Mutational analysis of a nanobody designed against a HigA2-like protein

The starting design was a 125-residue nanobody (VHH) modelled against a HigA2-like helix-turn-helix domain-containing protein from Cyanophyceae.

Target sequence: MTMTQGGDNVFEDLGFGAEEAADLKARADLMIKLRRYILNQGLTTEQAAALLGETQRQINNLMNGEIDLFSVEKLINMLVKTRM

Starting design: EVQLVESGGGLVQPGGSLRLSCAASGVDIDRLPSGWFRQAPGKGREFVATHVKFIYSTRTNYADSVKGRFTISRDNAGNSVYLQMNSLRAEDTAVYYCLFVNMGLPGGRGFYRYWGQGTQVTVSS

Folding the sequences together gives this model.
Amino acid sequence: MTMTQGGDNVFEDLGFGAEEAADLKARADLMIKLRRYILNQGLTTEQAAALLGETQRQINNLMNGEIDLFSVEKLINMLVKTRM
Amino acid sequence: EVQLVESGGGLVQPGGSLRLSCAASGVDIDRLPSGWFRQAPGKGREFVATHVKFIYSTRTNYADSVKGRFTISRDNAGNSVYLQMNSLRAEDTAVYYCLFVNMGLPGGRGFYRYWGQGTQVTVSS
Repeated sequence: MTMTQGGDNVFEDLGFGAEEAADLKARADLMIKLRRYILNQGLTTEQAAALLGETQRQINNLMNGEIDLFSVEKLINMLVKTRM
Repeated sequence: EVQLVESGGGLVQPGGSLRLSCAASGVDIDRLPSGWFRQAPGKGREFVATHVKFIYSTRTNYADSVKGRFTISRDNAGNSVYLQMNSLRAEDTAVYYCLFVNMGLPGGRGFYRYWGQGTQVTVSS
């Protein structure tokens, strides 16, 4: 078994078309930033939901990597709230 | 330790069928993107089929050269992914590698790929 670091857009490697792959990558990158923020700040699900303007269910979806439940626009709005 | 073991390769006549299996241990493959790649002699590694499970849908992608002949599937209980290969042709001859992709969390390293050791498929009369 070998392990390699992926390139910038693993979704192209997985056979998605360029536009969809770019969208999926943007979502993934933003979700990683938000998950890292939540973990670094030691936030509970309830605290993260309040801070980010989301339900606790959506925070759980974020932490579980449910990429198809988020849009780039929504993720950007959540990230802006971490900079206050 | 993560281990991926491919099996099911072999020698087959044109028009024949094979089913490749990739069993994972040391990692739960549930919700990891997975797939199959192949490498023919003297060529680079080529995308064959991938399977990405979203919460409400499943997406499968196939290389044009295998559409309609190959089918990727998964067995979460057996922590395995499969490639059913039908109507095999000489140009399908290659070493086939399974792939799983990890988001790289926690630790923030981004995506990374787990590759198997490969299984030889030879299509010859």

The nanobody's CDR2 lay across target residues L14, F16 and E66 to L69, flanked by contacts from CDR1 and the framework. CDR3 reached the target's helices at V10, F11, D13, A28 and R35. Numbering is sequential along each chain and follows no antibody scheme. Every structure and outcome here was computed, and none was measured in a laboratory. Each step mutated the running best, initially the starting design, and was compared with it.

Step 1. R31F replaced a CDR1 arginine that formed a salt bridge with target E66. The mutation was expected to weaken the complex, and it was discarded. The variant could not be placed reliably, perhaps because phenylalanine offers the glutamate neither a charge nor a hydrogen bond.

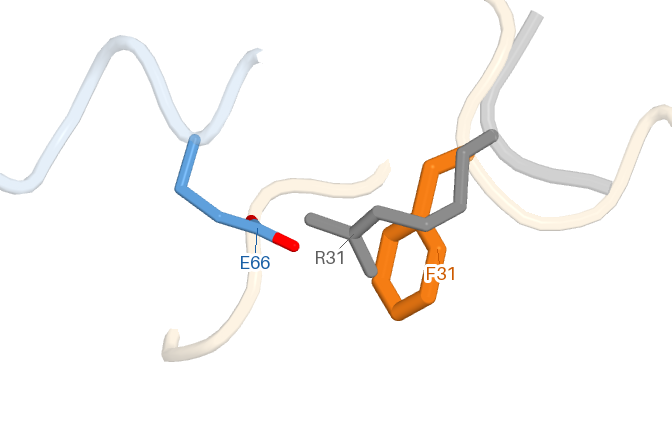
R31F near target E66, with the old side chain in gray, the new one in orange and target residues in blue. In every panel, a dashed line is a polar contact in that particular model; some don't hold up in repeat predictions, and the text doesn't count them.

Step 2. Y112W enlarged a CDR3 residue that had no consistent contact with the target. Predicted affinity stayed about the same, and the tyrosine was retained. The tryptophan lay against target M3, T4 and Q5, but binder G108 lost its backbone hydrogen bond to target R36, possibly offsetting the gain.

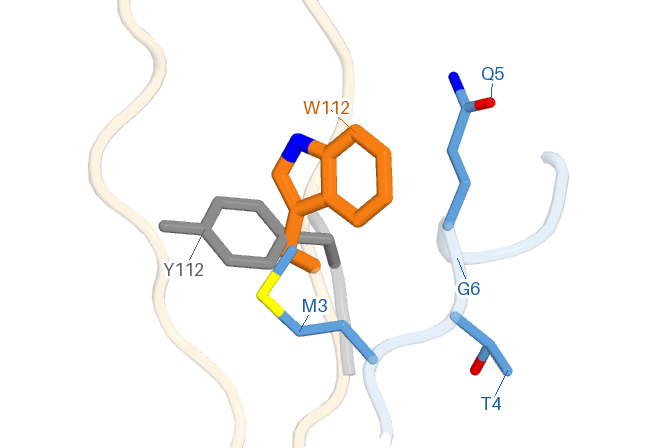
Y112W with target M3, T4, Q5 and G6.

Step 3. R59K and Y114D were made together. In CDR2, R59 had rested on target F16 and paired with E20, while Y114 in CDR3 had no regular partner. The pair was predicted to be affinity-reducing and was dropped. No dependable binding geometry emerged, and this step alone could not assign the loss to either mutation.

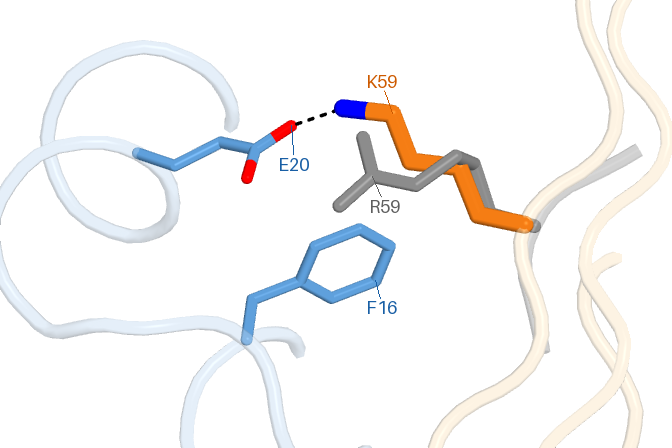
R59K with target F16 and E20.

Step 4. Y56F removed the hydroxyl from a CDR2 residue touching target L69, and Y112L replaced the largely unengaged CDR3 tyrosine. The complex was expected to remain about as strong, so neither was kept. F56 still met L69, suggesting that the ring sufficed for this contact, while L112 only grazed target T4 and Q5.

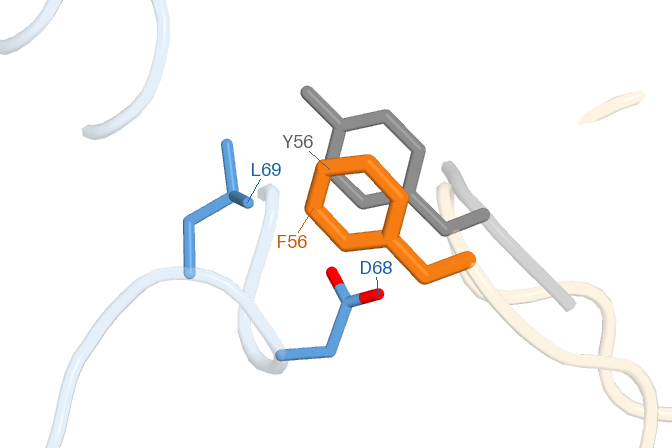
Y56F with target D68 and L69.

Step 5. V52D altered a CDR2 valine lying against target F16, and Y114W enlarged the other free CDR3 tyrosine. The variant's modelled affinity was lower, and it was set aside. Its position on the target was uncertain. Burying a carboxylate against F16 was a plausible cause, although V52D was not tested alone.

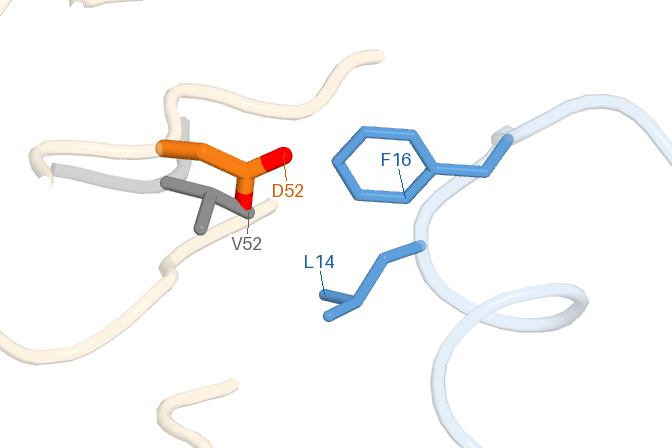
V52D with target L14 and F16.

Step 6. R113P replaced a CDR3 arginine that touched target V10 and formed a salt bridge with D13. It was predicted to be affinity-reducing and was rejected. No trustworthy arrangement of the complex was obtained. Proline cannot hydrogen-bond to D13, lacks a backbone NH and restricts the chain, any of which could have contributed.

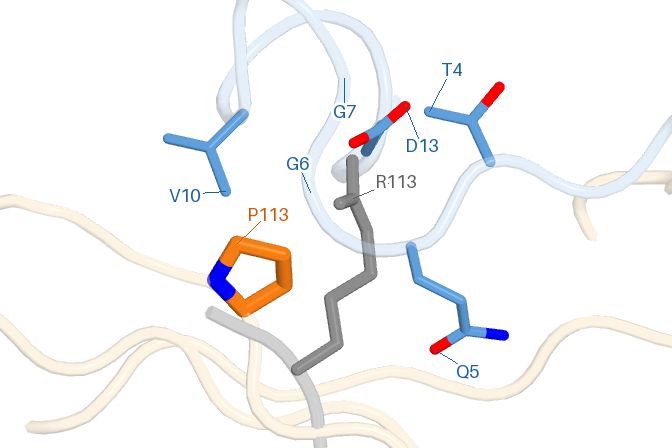
R113P with target T4 to G7, V10 and D13.

Step 7. R59K was made alone, at the arginine contacting target F16 and E20. It was expected to leave binding essentially unchanged, and the arginine stayed. Lysine preserved both interactions, so either long, positive side chain seemed adequate. The loss in step 3 therefore probably arose from Y114D or from the combination.

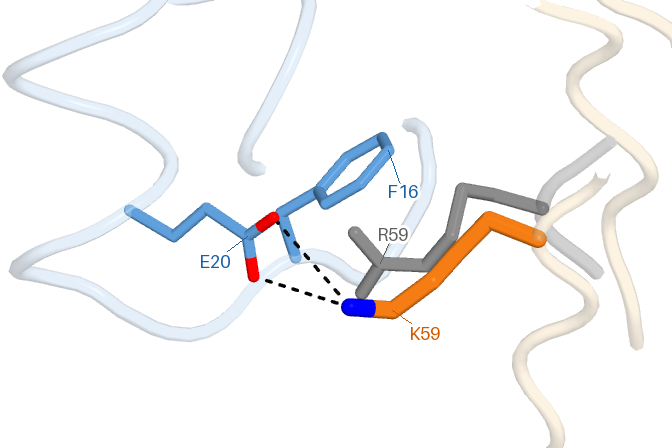
R59K with target F16 and E20.

Step 8. I55K changed a CDR2 isoleucine that touched target E66 and L69 and hydrogen-bonded through its backbone to D68. Predicted affinity rose, and the variant became the running best. Lysine gave up L69, kept the other interactions and added a hydrogen bond to target N61, while binder F37 gained contact with target D13. A flexible, positive side chain plausibly suited this polar, acidic patch.

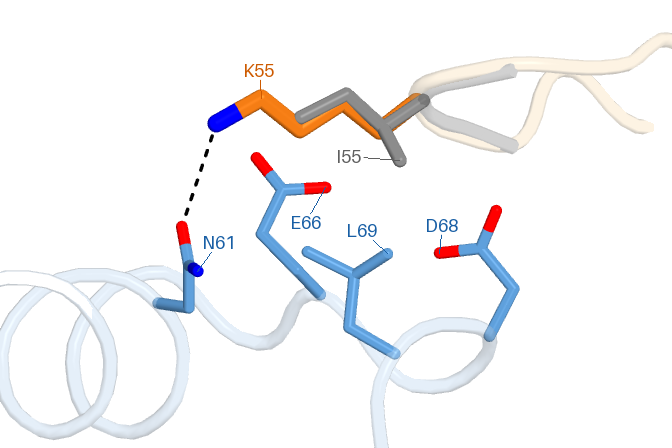
I55K with target N61, E66, D68 and L69.

Step 9. T50N replaced a CDR2 threonine that lay against target L14 and hydrogen-bonded to its backbone. The mutation was predicted to be affinity-reducing and was not kept. Asparagine made both contacts, but the binder's framework N61 lost its hold on target L14 and G15, and the G108 bond to target R36 disappeared. The change in shape may have disturbed a close local fit.

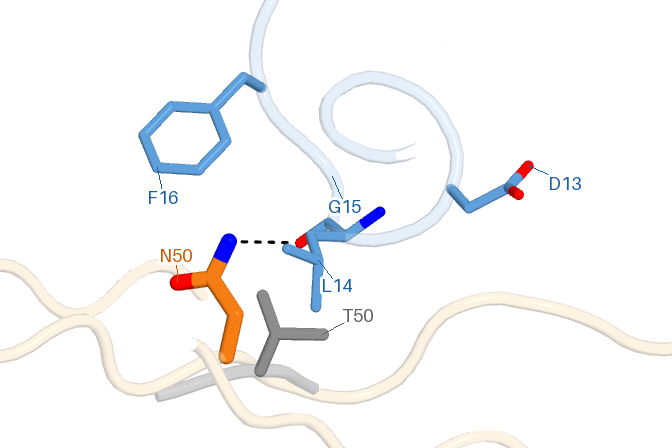
T50N with target D13 to F16.

Step 10. L105W and R113Y were combined in CDR3. In the running best, L105 had no persistent contact, whereas R113 touched target V10, paired with D13 and shared a backbone hydrogen bond with T4. The pair was expected to strengthen the complex, and both were carried forward. W105 spread over target M31, I32, R35 and M63 to G65, hydrogen-bonding to the M63 backbone. Y113 kept T4 and V10, added G6 and exchanged the D13 salt bridge for a hydrogen bond. Burial of the large indole probably helped, although this step did not separate the contributions.

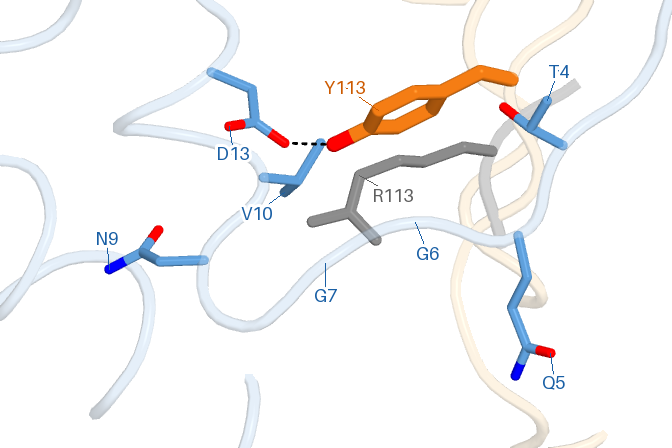
R113Y with target T4 to G7, N9, V10 and D13.

Step 11. L99F and P106L altered CDR3 residues that had, respectively, brushed target L14 and rested on R35. Computed affinity was higher, and this variant became the running best. F99 made fuller contact with L14, while L106 settled against target A28, M31, I32, G65 and I67. Both plausibly buried more nonpolar surface, but neither could be credited alone.

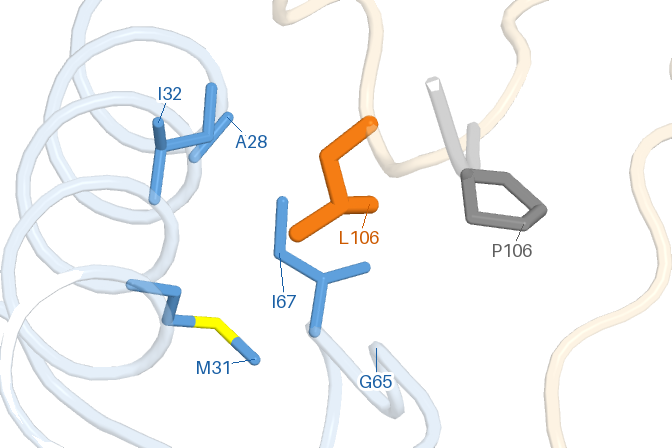
P106L with target A28, M31, I32, G65 and I67, the old binder superimposed on the new pose.

Step 12. T50Y put an aromatic ring in place of the threonine bonded to the target L14 backbone. It was predicted to be strongly affinity-reducing and was discarded. Tyrosine touched L14 and F16 without making the hydrogen bond. Binder V52 and F54 lost target F16, and binder F47 lost G15, suggesting that the ring crowded out its neighbours.

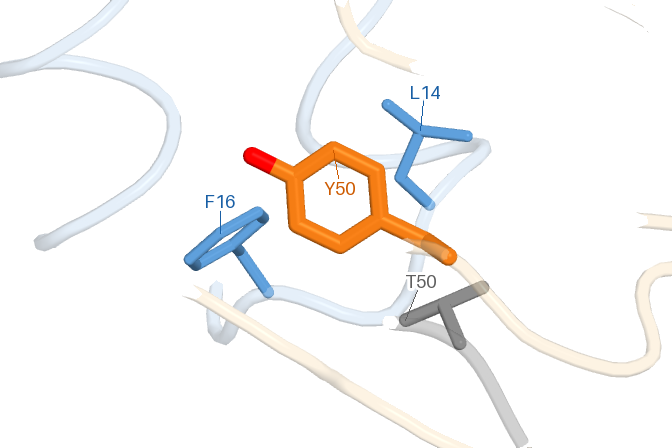
T50Y with target L14 and F16.

Step 13. Y114R replaced a CDR3 tyrosine that by now lay against target M1 and M3. Little change in binding was expected, and the tyrosine remained. Arginine only skimmed M1 and T2, so side-chain packing at this end of the target appeared to contribute little.

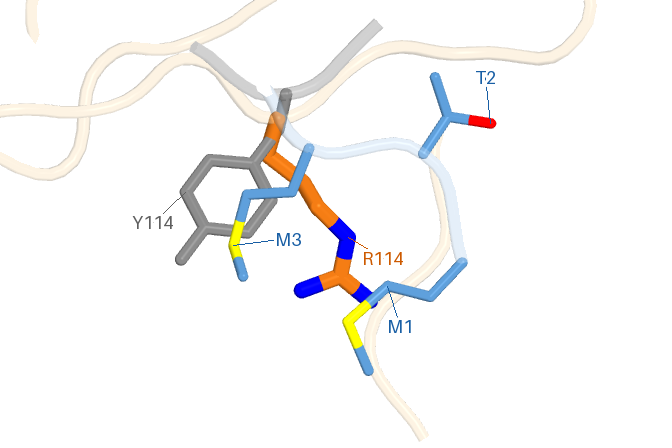
Y114R with target M1, T2 and M3.

Step 14. F111D replaced a CDR3 phenylalanine that covered target G6, G7, N9 and V10 and shared a backbone hydrogen bond with G6. Modelled affinity fell, and the mutation was rejected. Aspartate retained only V10, and binder Y112 and W115 lost interactions with target Q5 and T4, respectively. The ring had probably helped hold this segment, where an acid might also be repelled by target D8 and D13.

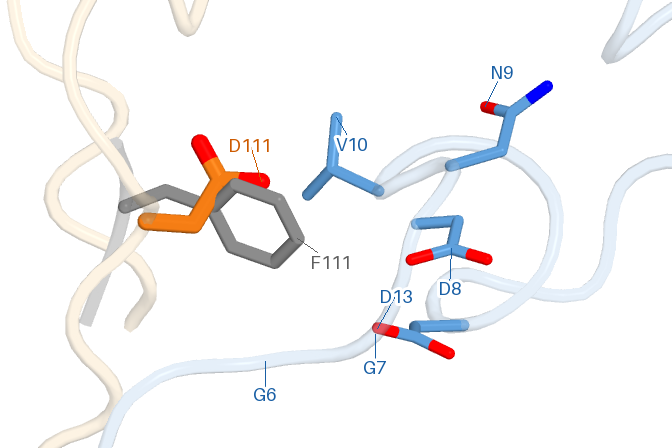
F111D with target G6 to V10 and D13.

Step 15. F54I and G107T were made together. F54 in CDR2 had contacted target F16, I67 and D68, while G107 in CDR3 had no stable partner. The pair was predicted to be strongly affinity-reducing and was dropped. I54 reached only target L24, T107 remained unengaged, and binder W105 lost target M63. Removing the aromatic ring and stiffening the loop were both plausible causes.

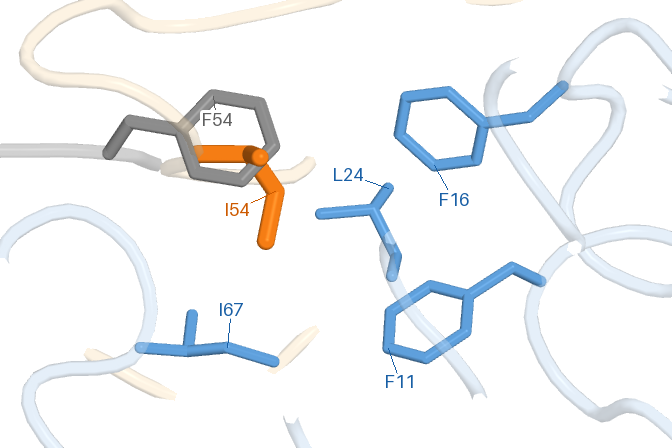
F54I with target F11, F16, L24 and I67, the old binder superimposed on the new pose.

Step 16. W105L restored leucine where tryptophan had contacted target M31, I32, R35, M63 and G65. The reversion was expected to weaken the complex, and tryptophan was retained. Leucine made only glancing contact with R35 and could not supply the hydrogen bond to M63. This supported a contribution from W105 itself to the gain in step 10.

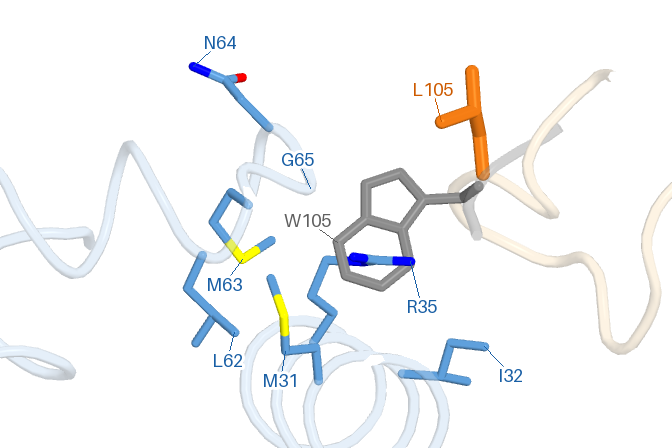
W105L with target M31, I32, R35 and L62 to G65.

The best design overall was that of step 11, carrying I55K, L99F, L105W, P106L and R113Y. Its interface was modelled with confidence, and its predicted binding was far better than that of the starting design.

Final design: EVQLVESGGGLVQPGGSLRLSCAASGVDIDRLPSGWFRQAPGKGREFVATHVKFKYSTRTNYADSVKGRFTISRDNAGNSVYLQMNSLRAEDTAVYYCFFVNMGWLGGRGFYYYWGQGTQVTVSS

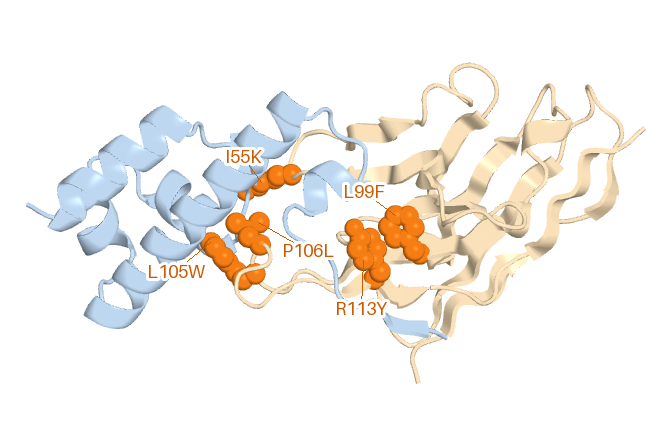
The final complex, with the target in pale blue, the binder in pale orange and side chains differing from the start as orange spheres.

Taken together, the predictions favored a binder that covered the target's hydrophobic patches while satisfying their polar edges. Around target M31, I32 and M63, they favored tryptophan at binder position 105, accompanied by leucine at 106. Target L14 and F16 were best served by a compact threonine at 50, with V52, F54 and F99 providing nonpolar cover, although these last residues were changed only in pairs. Along the target's N-terminal segment, the favored design placed phenylalanine at 111, a hydrogen-bonding partner for D13 at 113, and backbone hydrogen bonds from 111, 113 and 115.

At the polar edges, the predictions favored arginine at binder position 31 opposite target E66, lysine at 55 near target N61, and either basic residue at 59 opposite target E20. Binder positions 56, 112 and 114 tolerated some substitution without predicted gain. The changes to avoid were phenylalanine at 31, larger side chains at 50, a return to leucine at 105, aspartate at 111 and proline at 113. On weaker evidence from paired mutations, the predictions also disfavored aspartate at 52 or 114, and isoleucine at 54 combined with threonine at 107.